Side-Chain Substitutions in a Nanobody Against a Pantoea Mrr Domain Protein

Target sequence: MNSSDQAVISATSFTQAATLLEQSSRAHVQLSWNISGDEFFRLVNLVKQGSEMSIEKEEDVFWLTQK

Starting nanobody sequence: QVQLVESGGGLVQAGGSLRLSCAASGRTSSIYEMGWFRQAPGKEREIVGAIEWSSGSTYYADSVRGRVTISRDYAQNTVYLQMNSLKPEDTAVYYCAAVVDENGNNLLRMNLDLYWGQGTQVTVSS

In silico complex, binder last:
Amino acid sequence: MNSSDQAVISATSFTQAATLLEQSSRAHVQLSWNISGDEFFRLVNLVKQGSEMSIEKEEDVFWLTQK
Amino acid sequence: QVQLVESGGGLVQAGGSLRLSCAASGRTSSIYEMGWFRQAPGKEREIVGAIEWSSGSTYYADSVRGRVTISRDYAQNTVYLQMNSLKPEDTAVYYCAAVVDENGNNLLRMNLDLYWGQGTQVTVSS
């Protein structure tokens, strides 16, 4: 984990997370909702298709983070 | 790396049933979740349902809820899609997908990636 240089944002919906991915955000984004099975596949697919970001799991919490 | 091979597609009459299989090979201990998607001609690929690999918890899209069942054979790394009461609008290429943890040796941080099978055609005649 980088020392506190990244902005930390909490996404509370799929739409918000998808918007942050589309903007190519450099933020460290906590995924703070109950992600459904379809939302999870859609998130992973979006991250793979367009991003300098990755999807990570740390202590049972999912994050979008810069590679 | 994970390779996915679907099978079981074919032609079936409306009202009938069909069971699709997807066998995973390669680094299968890193599979986190598997799912079924479909794509009809001229339409976007859509989820049918998914199963979380370790728990067996399932999700189904509303368009198929009550007509499909996803199950797994944990030992054979195979996911199944049982489809009943098939309709002509279920005609599509069905794809298996897997979410895989590419950092399988790092217990603190997963790096998730997505793999797709090549698809199997299901055709439902009226």
């Amino acid at each position: 984990m980088n020392s506190s240089d990244q902005a930390v944002i909490s996404a509370t919906s799929f739409t918000q997370a998808a918007t942050l991915l589309e903007q190519s955000s450099r933020a460290h984004v906590q995924l703070s909702w109950n992600i459904s099975g379809d939302e999870f596949f859609r998130l992973v697919n979006l991250v793979k298709q367009g991003s300098e970001m990755s999807i990570e799991k740390e202590e049972d919490v999912f994050w979008l983070t810069q590679k | 790396q994970v390779q996915l091979v679907e099978s079981g597609g074919g032609l079936v009459q409306a009202g009938g049933s069909l069971r699709l299989s997807c066998a995973a090979s390669g680094r299968t201990s890193s599979i986190y979740e598997m799912g079924w998607f479909r794509q009809a001609p001229g339409k976007e690929r859509e989820i049918v349902g998914a199963i979380e690999w370790s728990s067996g918890s399932t999700y189904y899209a509303d368009s198929v809820r009550g007509r499909v069942t996803i199950s797994r054979d944990y030992a054979q790394n195979t996911v199944y899609l049982q489809m009943n009461s098939l309709k002509p609008e279920d005609t599509a290429v069905y794809y298996c997908a897997a979410v895989v943890d590419e950092n399988g040796n790092n217990l603190l941080r997963m790096n998730l990636d997505l793999y797709w099978g090549q698809g199997t055609q299901v055709t439902v005649s009226s």

The target was a type IV restriction endonuclease Mrr domain-containing protein from Pantoea, possibly just one domain of it. Its site had a helical part, including Gly37, Asp38, Phe40, Phe41, Val44, Asn45 and Lys48, and a strand part, comprising Ser54 through Glu58 and Phe62. The nanobody met this surface mainly through its third complementarity-determining region (CDR3), assisted by CDR1, CDR2 and the framework. Residues are numbered sequentially along each chain, not by an antibody scheme.

All structures and changes in binding were computed, and none was measured experimentally. Each mutant was made from, and compared with, the best design so far, called the baseline.

With Asn111Trp in CDR3, the binder's engagement with the target was predicted to be preserved. The asparagine had only grazed target Ser54 and Ile55, and the much larger tryptophan did the same. Its extra surface found nothing to lie against, and the starting design remained the baseline.

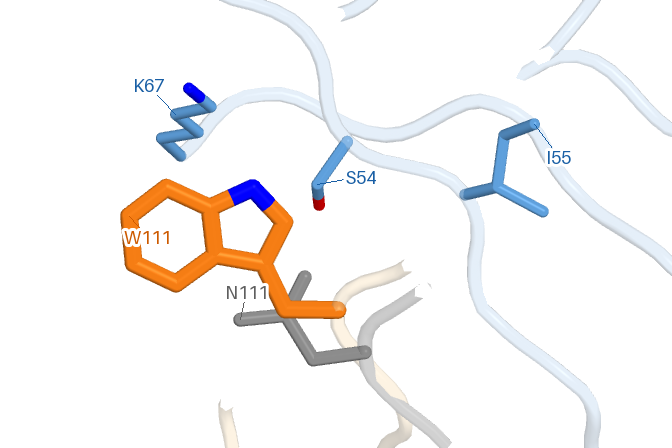
Asn111Trp is shown with the old side chain in gray, the new one in orange, and target Ser54, Ile55 and Lys67 in blue. Throughout, dashed lines are the polar contacts of just the one model drawn; some don't hold up in repeat predictions, and the text doesn't count them.

Judged against the baseline, the Leu108Met mutant's modelled hold was neither firmer nor looser. Leucine had brushed target Lys57 and Glu58, while methionine brushed target Glu56. Exchanging one hydrophobic side chain for another at this fringe of CDR3 appeared to matter little, and the substitution was not kept.

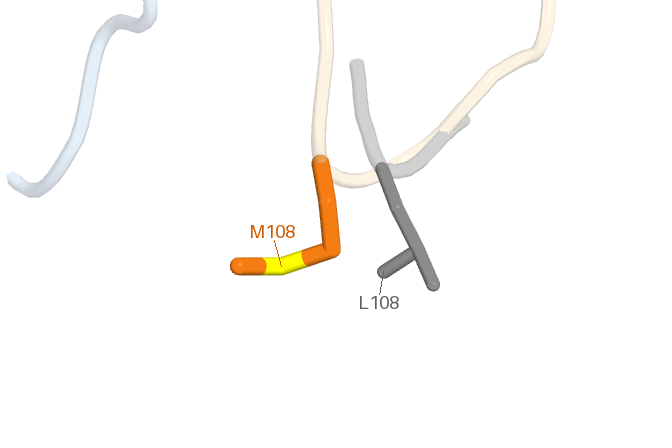
Leu108Met is shown with the old binder laid onto the new pose and no target residue close enough to draw.

The computed effect of Leu108Gly + Asn111Lys was to strengthen binding. Gly108 stayed at the fringe, but Lys111 now rested against target Glu56, placing a positive side chain beside a negative one. Binder Tyr32 also left target Phe62 and formed a hydrogen bond with target Lys57. Charge complementarity may have helped, as may glycine's backbone freedom, although this mutant could not separate them. The pair entered the baseline.

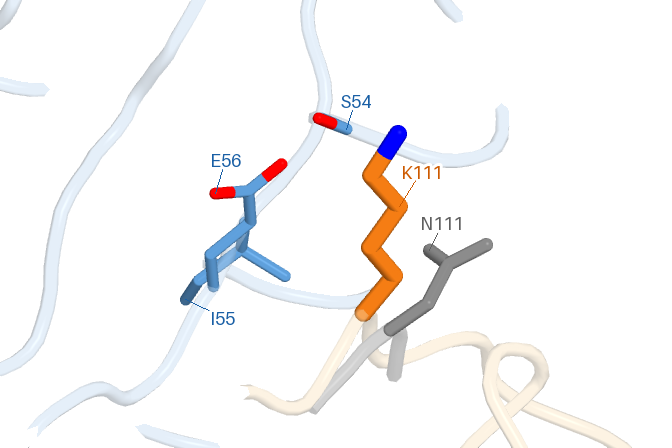
Asn111Lys is shown with target Ser54, Ile55 and Glu56.

Swapping in Met110Glu gave a weaker predicted binder. Both residues lay against target Lys57 and shared a main-chain hydrogen bond with it, but binder Ile47 and Tyr59 lost contact with target Gly37. Although glutamate might seem a natural partner for lysine, no salt bridge appeared. Methionine may better suit the long hydrocarbon portion of the lysine side chain.

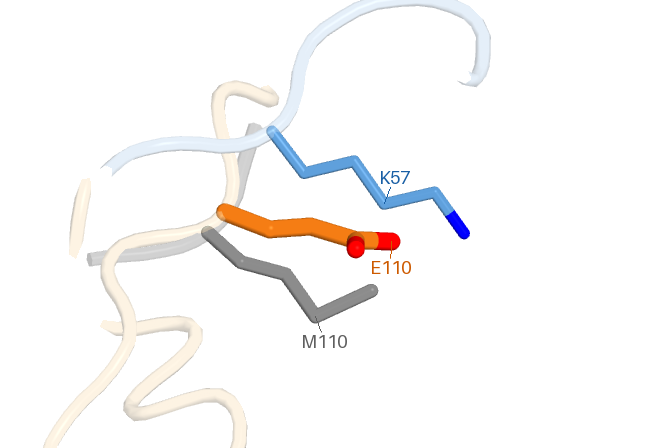
Met110Glu is shown beside target Lys57.

When the binder took on Ala97Gln, its predicted engagement was severely impaired. The small methyl group of Ala97, at the base of CDR3, had touched target Phe41, a ring also contacted by binder Glu33, Phe37 and Ala50. The mutant could not be placed reliably on the target, so its contacts were unknown. A longer, polar side chain probably did not fit this crowded spot.

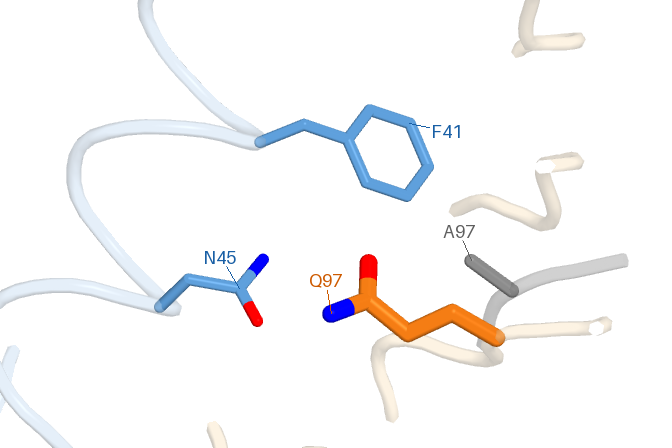
Ala97Gln is shown with target Phe41 and Asn45.

Relative to the baseline, the Leu112Glu + Leu114Arg mutant had a far looser computed hold. Binder Leu112 had covered target Phe40 and Phe62, while Leu114 had covered target Phe41, Val44 and Asn45. No dependable arrangement of the complex emerged. Putting charges against this largely nonpolar surface would be expected to cost hydration while sacrificing hydrophobic contact.

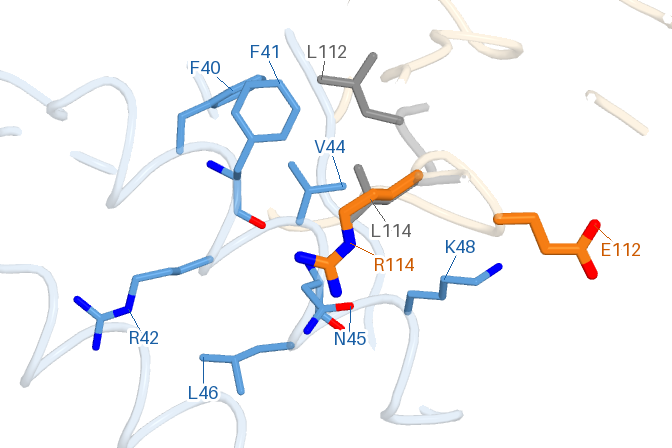
Leu112Glu + Leu114Arg is shown laid onto the earlier design's pose, near target residues including Phe40, Phe41, Val44, Asn45 and Lys48.

What Asp113Val + Leu114Val did to predicted binding was to weaken it greatly. Binder Asp113 had formed a salt bridge with target Lys48, which valine cannot make, and the second substitution shortened a side chain that reached the target helix. The mutant's position was again uncertain, and either loss could have been responsible.

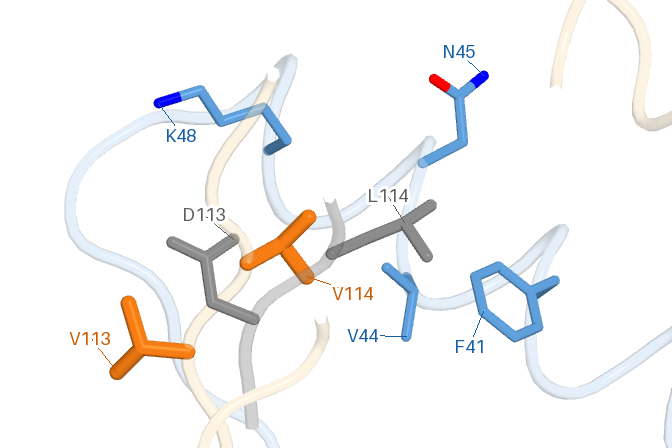
Asp113Val + Leu114Val is shown with target Phe41, Val44, Asn45 and Lys48.

With Tyr32Val + Glu33Trp in CDR1, the nanobody ended up a weaker binder in the model. Tyrosine had touched target Phe40 and hydrogen-bonded to target Lys57, whereas valine made no consistent contact. Trp33 met target Phe40 and Phe41, as glutamate had, but binder Ala97 lost its contact with the latter. The added aromatic bulk apparently did not compensate for these losses.

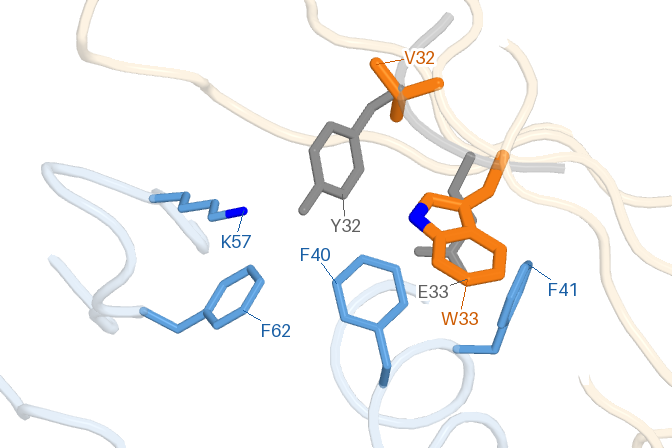
Tyr32Val + Glu33Trp is shown with target Phe40, Phe41, Lys57 and Phe62.

On taking Arg109Asn + Lys111Tyr, the binder was expected to engage the target less well. Asn109 offered target Glu56 a hydrogen bond in place of arginine's salt bridge, and Tyr111 left that glutamate to hydrogen-bond with target Lys48 and Lys67. Meanwhile, the main-chain bonds from binder Met110 to target Lys57 and from binder Leu112 to target Ile55 disappeared. New side-chain bonds seemed a poor exchange for charge pairing and backbone alignment along the strand.

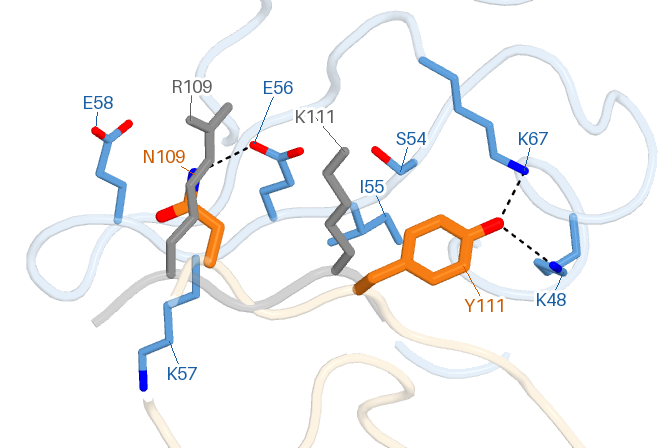
Arg109Asn + Lys111Tyr is shown with target Lys48, Ser54 through Glu58, and Lys67.

Compared with the baseline, Val99Phe + Leu114Ile had a looser predicted hold. Phe99 reached beyond target Phe40 and Phe41 to Val44, Met53 and Ile55, but the binder shifted. Ile114 rested only on target Val44, and binder Tyr32 lost its bond to target Lys57. The large ring may have displaced its neighbors, illustrating how one residue can gain contacts while the whole interface suffers.

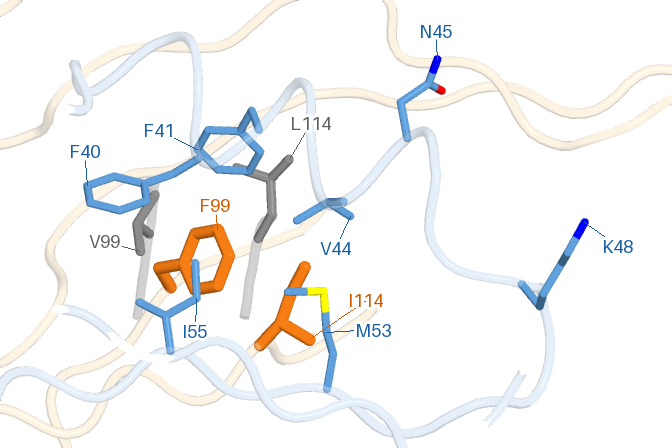
Val99Phe + Leu114Ile is shown with target Phe40, Phe41, Val44, Asn45, Lys48, Met53 and Ile55.

The modelled effect of Ala50Arg + Leu114Gly was to weaken binding. In CDR2, Ala50 had touched target Phe41, but arginine lay against target Gly37, which binder Tyr59 no longer contacted. Gly114, lacking a side chain, scarcely reached target Val44 and Lys48. Both substitutions thus removed cover from target Phe41, a plausible reason for the decline.

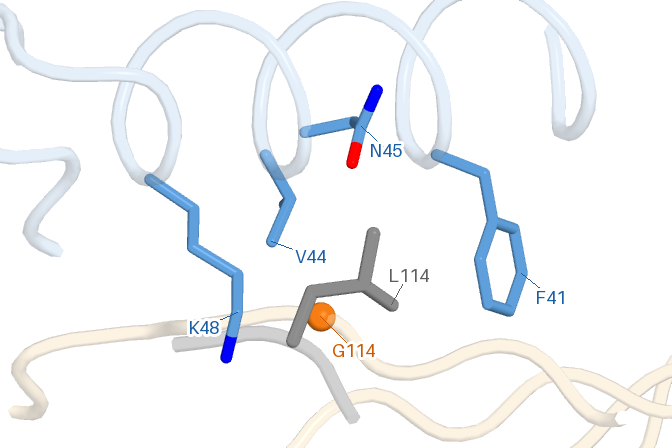
Leu114Gly is shown with target Phe41, Val44, Asn45 and Lys48.

Introducing Leu112Met + Leu114Tyr produced a much weaker predicted binder. The leucines had fitted against the target's aromatic patch and helix, whereas the mutant had no reliable bound arrangement. Since both replacements were largely hydrophobic, the result suggested that shape also mattered at one or both positions.

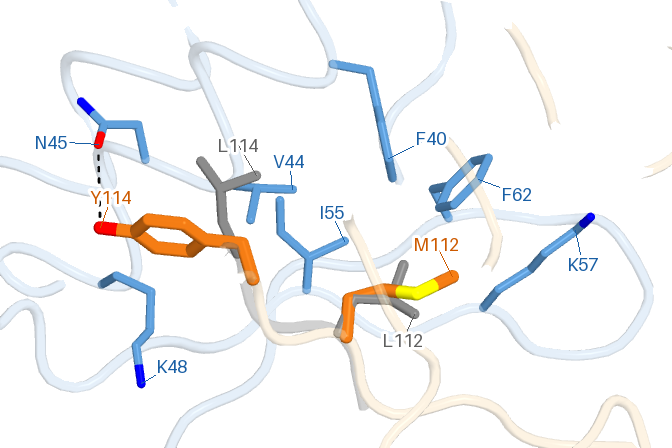
Leu112Met + Leu114Tyr is shown with target Phe40, Val44, Asn45, Lys48, Ile55, Lys57 and Phe62.

When the binder took on Leu114Ile alone, its engagement was predicted to be enhanced. Isoleucine retained the contacts with target Phe41, Val44 and Asn45 and the backbone hydrogen bond to target Lys48, and now also packed against that lysine. Binder Trp116 gained a hydrogen bond to target Asn45, and binder Arg109 reached target Glu58. Branching nearer the backbone apparently suited the helix surface, and Ile114 joined the baseline. This result also pointed to Phe99 as the likely liability in the earlier pair.

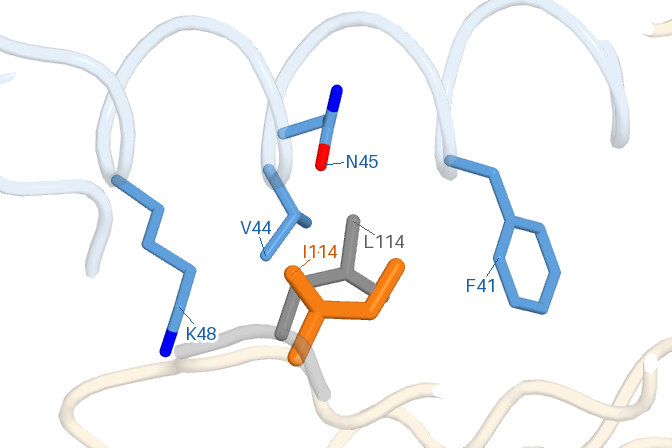
Leu114Ile is shown with target Phe41, Val44, Asn45 and Lys48.

Against this baseline, the Lys111Asn + Ile114Leu mutant's computed hold was looser. Both substitutions restored starting residues. Asn111 gave up the contact with target Glu56, Leu114 retained only target Phe41 and Asn45, and binder Trp116 lost its hydrogen bond. The reversal agreed with the earlier gains without showing each position's share.

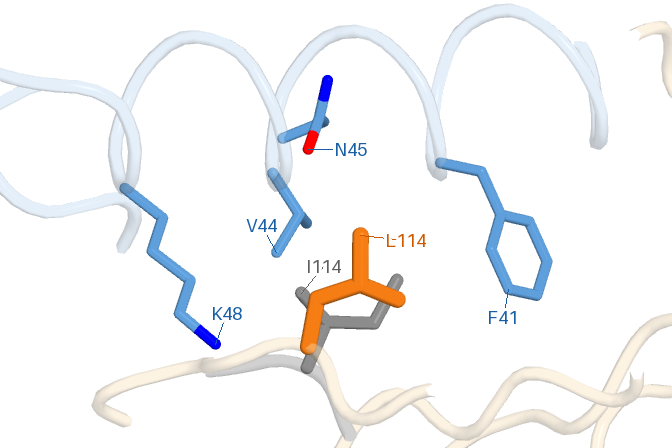
Ile114Leu is shown with target Phe41, Val44, Asn45 and Lys48.

What Leu112Phe did to modelled binding was to strengthen it. Phenylalanine preserved leucine's contacts with target Phe40 and Phe62 and its main-chain bond to target Ile55, while extending its packing to target Val44, Ile55, Glu56 and Lys57. The broad ring probably filled the space between helix and strand more completely, in the company of the target's own aromatic rings. Phe112 was carried forward.

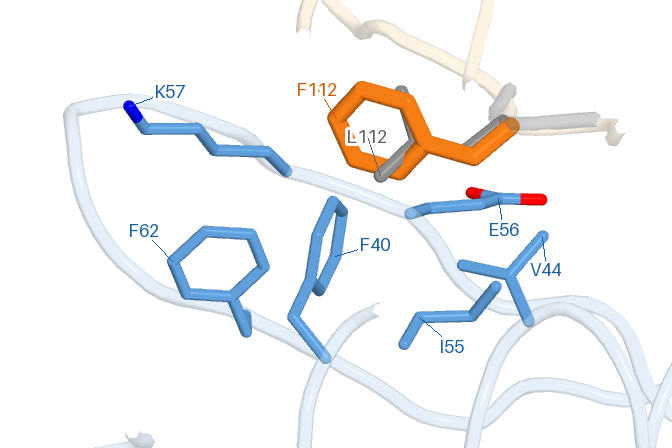
Leu112Phe is shown with target Phe40, Val44, Ile55, Glu56, Lys57 and Phe62.

Swapping in Lys111Glu left a weaker predicted binder. Glutamate touched target Ser54 and Glu56, just as lysine had, but brought two negative charges close together. The hydrogen bonds from binder Ile114 to target Lys48 and from binder Trp116 to target Asn45 were also lost. Repulsion was a likely cause, consistent with a preference for positive charge at a position where neutral asparagine and tryptophan had behaved alike.

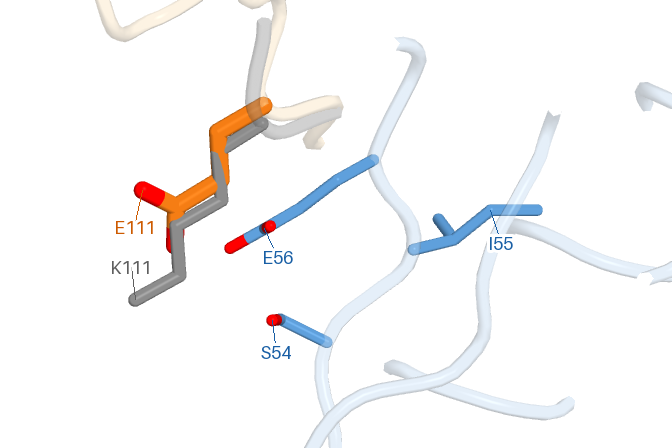
Lys111Glu is shown with target Ser54, Ile55 and Glu56.

With Met34Val + Val99Ile, the binder's expected engagement was enhanced. Binder residue 34 only skimmed target Phe41 in either form, and Ile99 kept valine's contacts with target Phe40 and Phe41 while losing that with Val44. These contacts did not explain the gain, and neither substitution could be credited alone. Both entered the baseline.

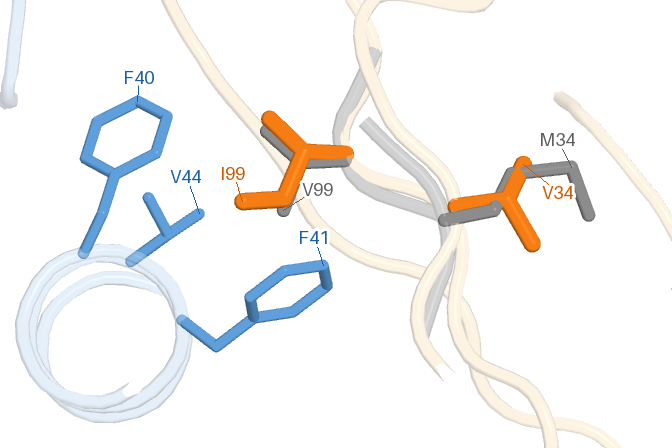
Met34Val + Val99Ile is shown with target Phe40, Phe41 and Val44.

Judged against that design, the Met110Asn mutant's predicted hold was far looser. The main-chain bond to target Lys57 survived, but the packing against it vanished. Binder Tyr32 also lost its bond to that lysine, and binder Phe112 lost contact with target Val44. Together with the glutamate mutant, this suggested that position 110 benefited from a long, nonpolar side chain.

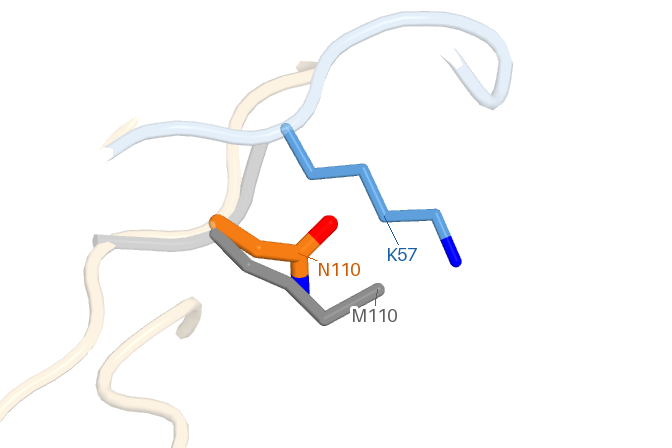
Met110Asn is shown beside target Lys57.

The computed effect of Ile99Val + Ile114Leu was to weaken binding. Val99 regained contact with target Val44, but Leu114 lost target Val44 and Lys48, and the bond between binder Trp116 and target Asn45 again disappeared. This matched the earlier preference for isoleucine at 114, although it left the separate contribution of position 99 unresolved.

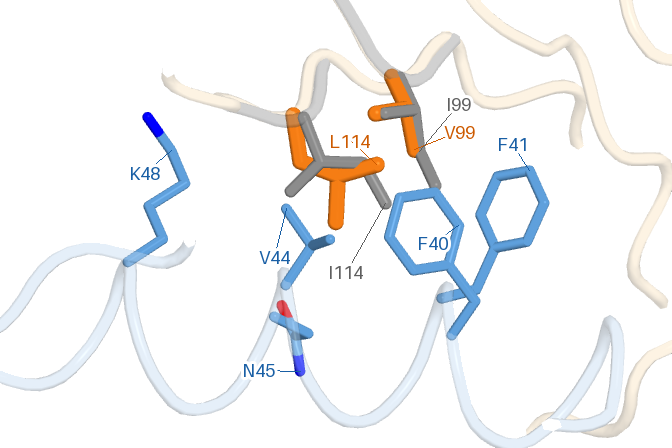
Ile99Val + Ile114Leu is shown with target Phe40, Phe41, Val44, Asn45 and Lys48.

The best design overall carried Met34Val + Val99Ile + Leu108Gly + Asn111Lys + Leu112Phe + Leu114Ile. It was predicted to bind far better than the starting nanobody, and its interface was modelled with confidence.

Final nanobody sequence: QVQLVESGGGLVQAGGSLRLSCAASGRTSSIYEVGWFRQAPGKEREIVGAIEWSSGSTYYADSVRGRVTISRDYAQNTVYLQMNSLKPEDTAVYYCAAIVDENGNNLGRMKFDIYWGQGTQVTVSS

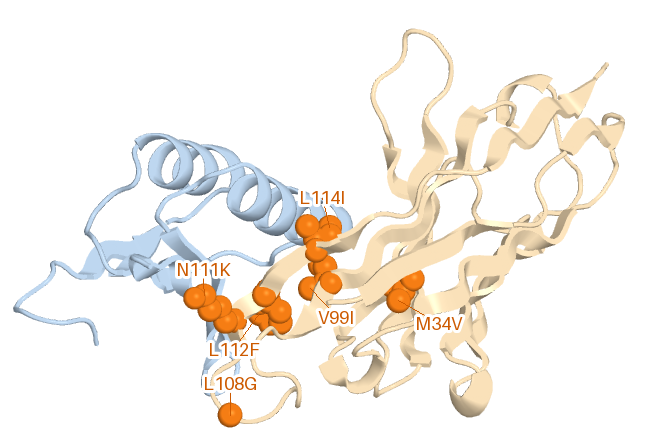
The final complex is shown with the target in pale blue, the binder in pale orange, and side chains that differ from the start as orange spheres.

For this target, the predictions favored closely fitted hydrophobic side chains around its Phe40, Phe41 and Val44. On the binder, that meant an aromatic ring at 112, isoleucine at 114, a branched aliphatic residue at 99, and a small residue at 97 and probably at 50. Along the target strand, they favored main-chain hydrogen bonds from binder positions 110 and 112, with Met110 and Tyr32 meeting target Lys57 and positive side chains at 109 and 111 near target Glu56. Binder Asp113 and Trp116 supplied polar partners for target Lys48 and Asn45, although neither was tested alone.

The predictions disfavored glutamine at binder position 97, polar replacements at 110 and negative charge at 111. Paired substitutions also warned against charges at 112 and 114, much smaller or bulkier residues at 114, and a large ring at 99. The preferred designs improved local fit while preserving the packing around the target's phenylalanines and the backbone pairing along its strand.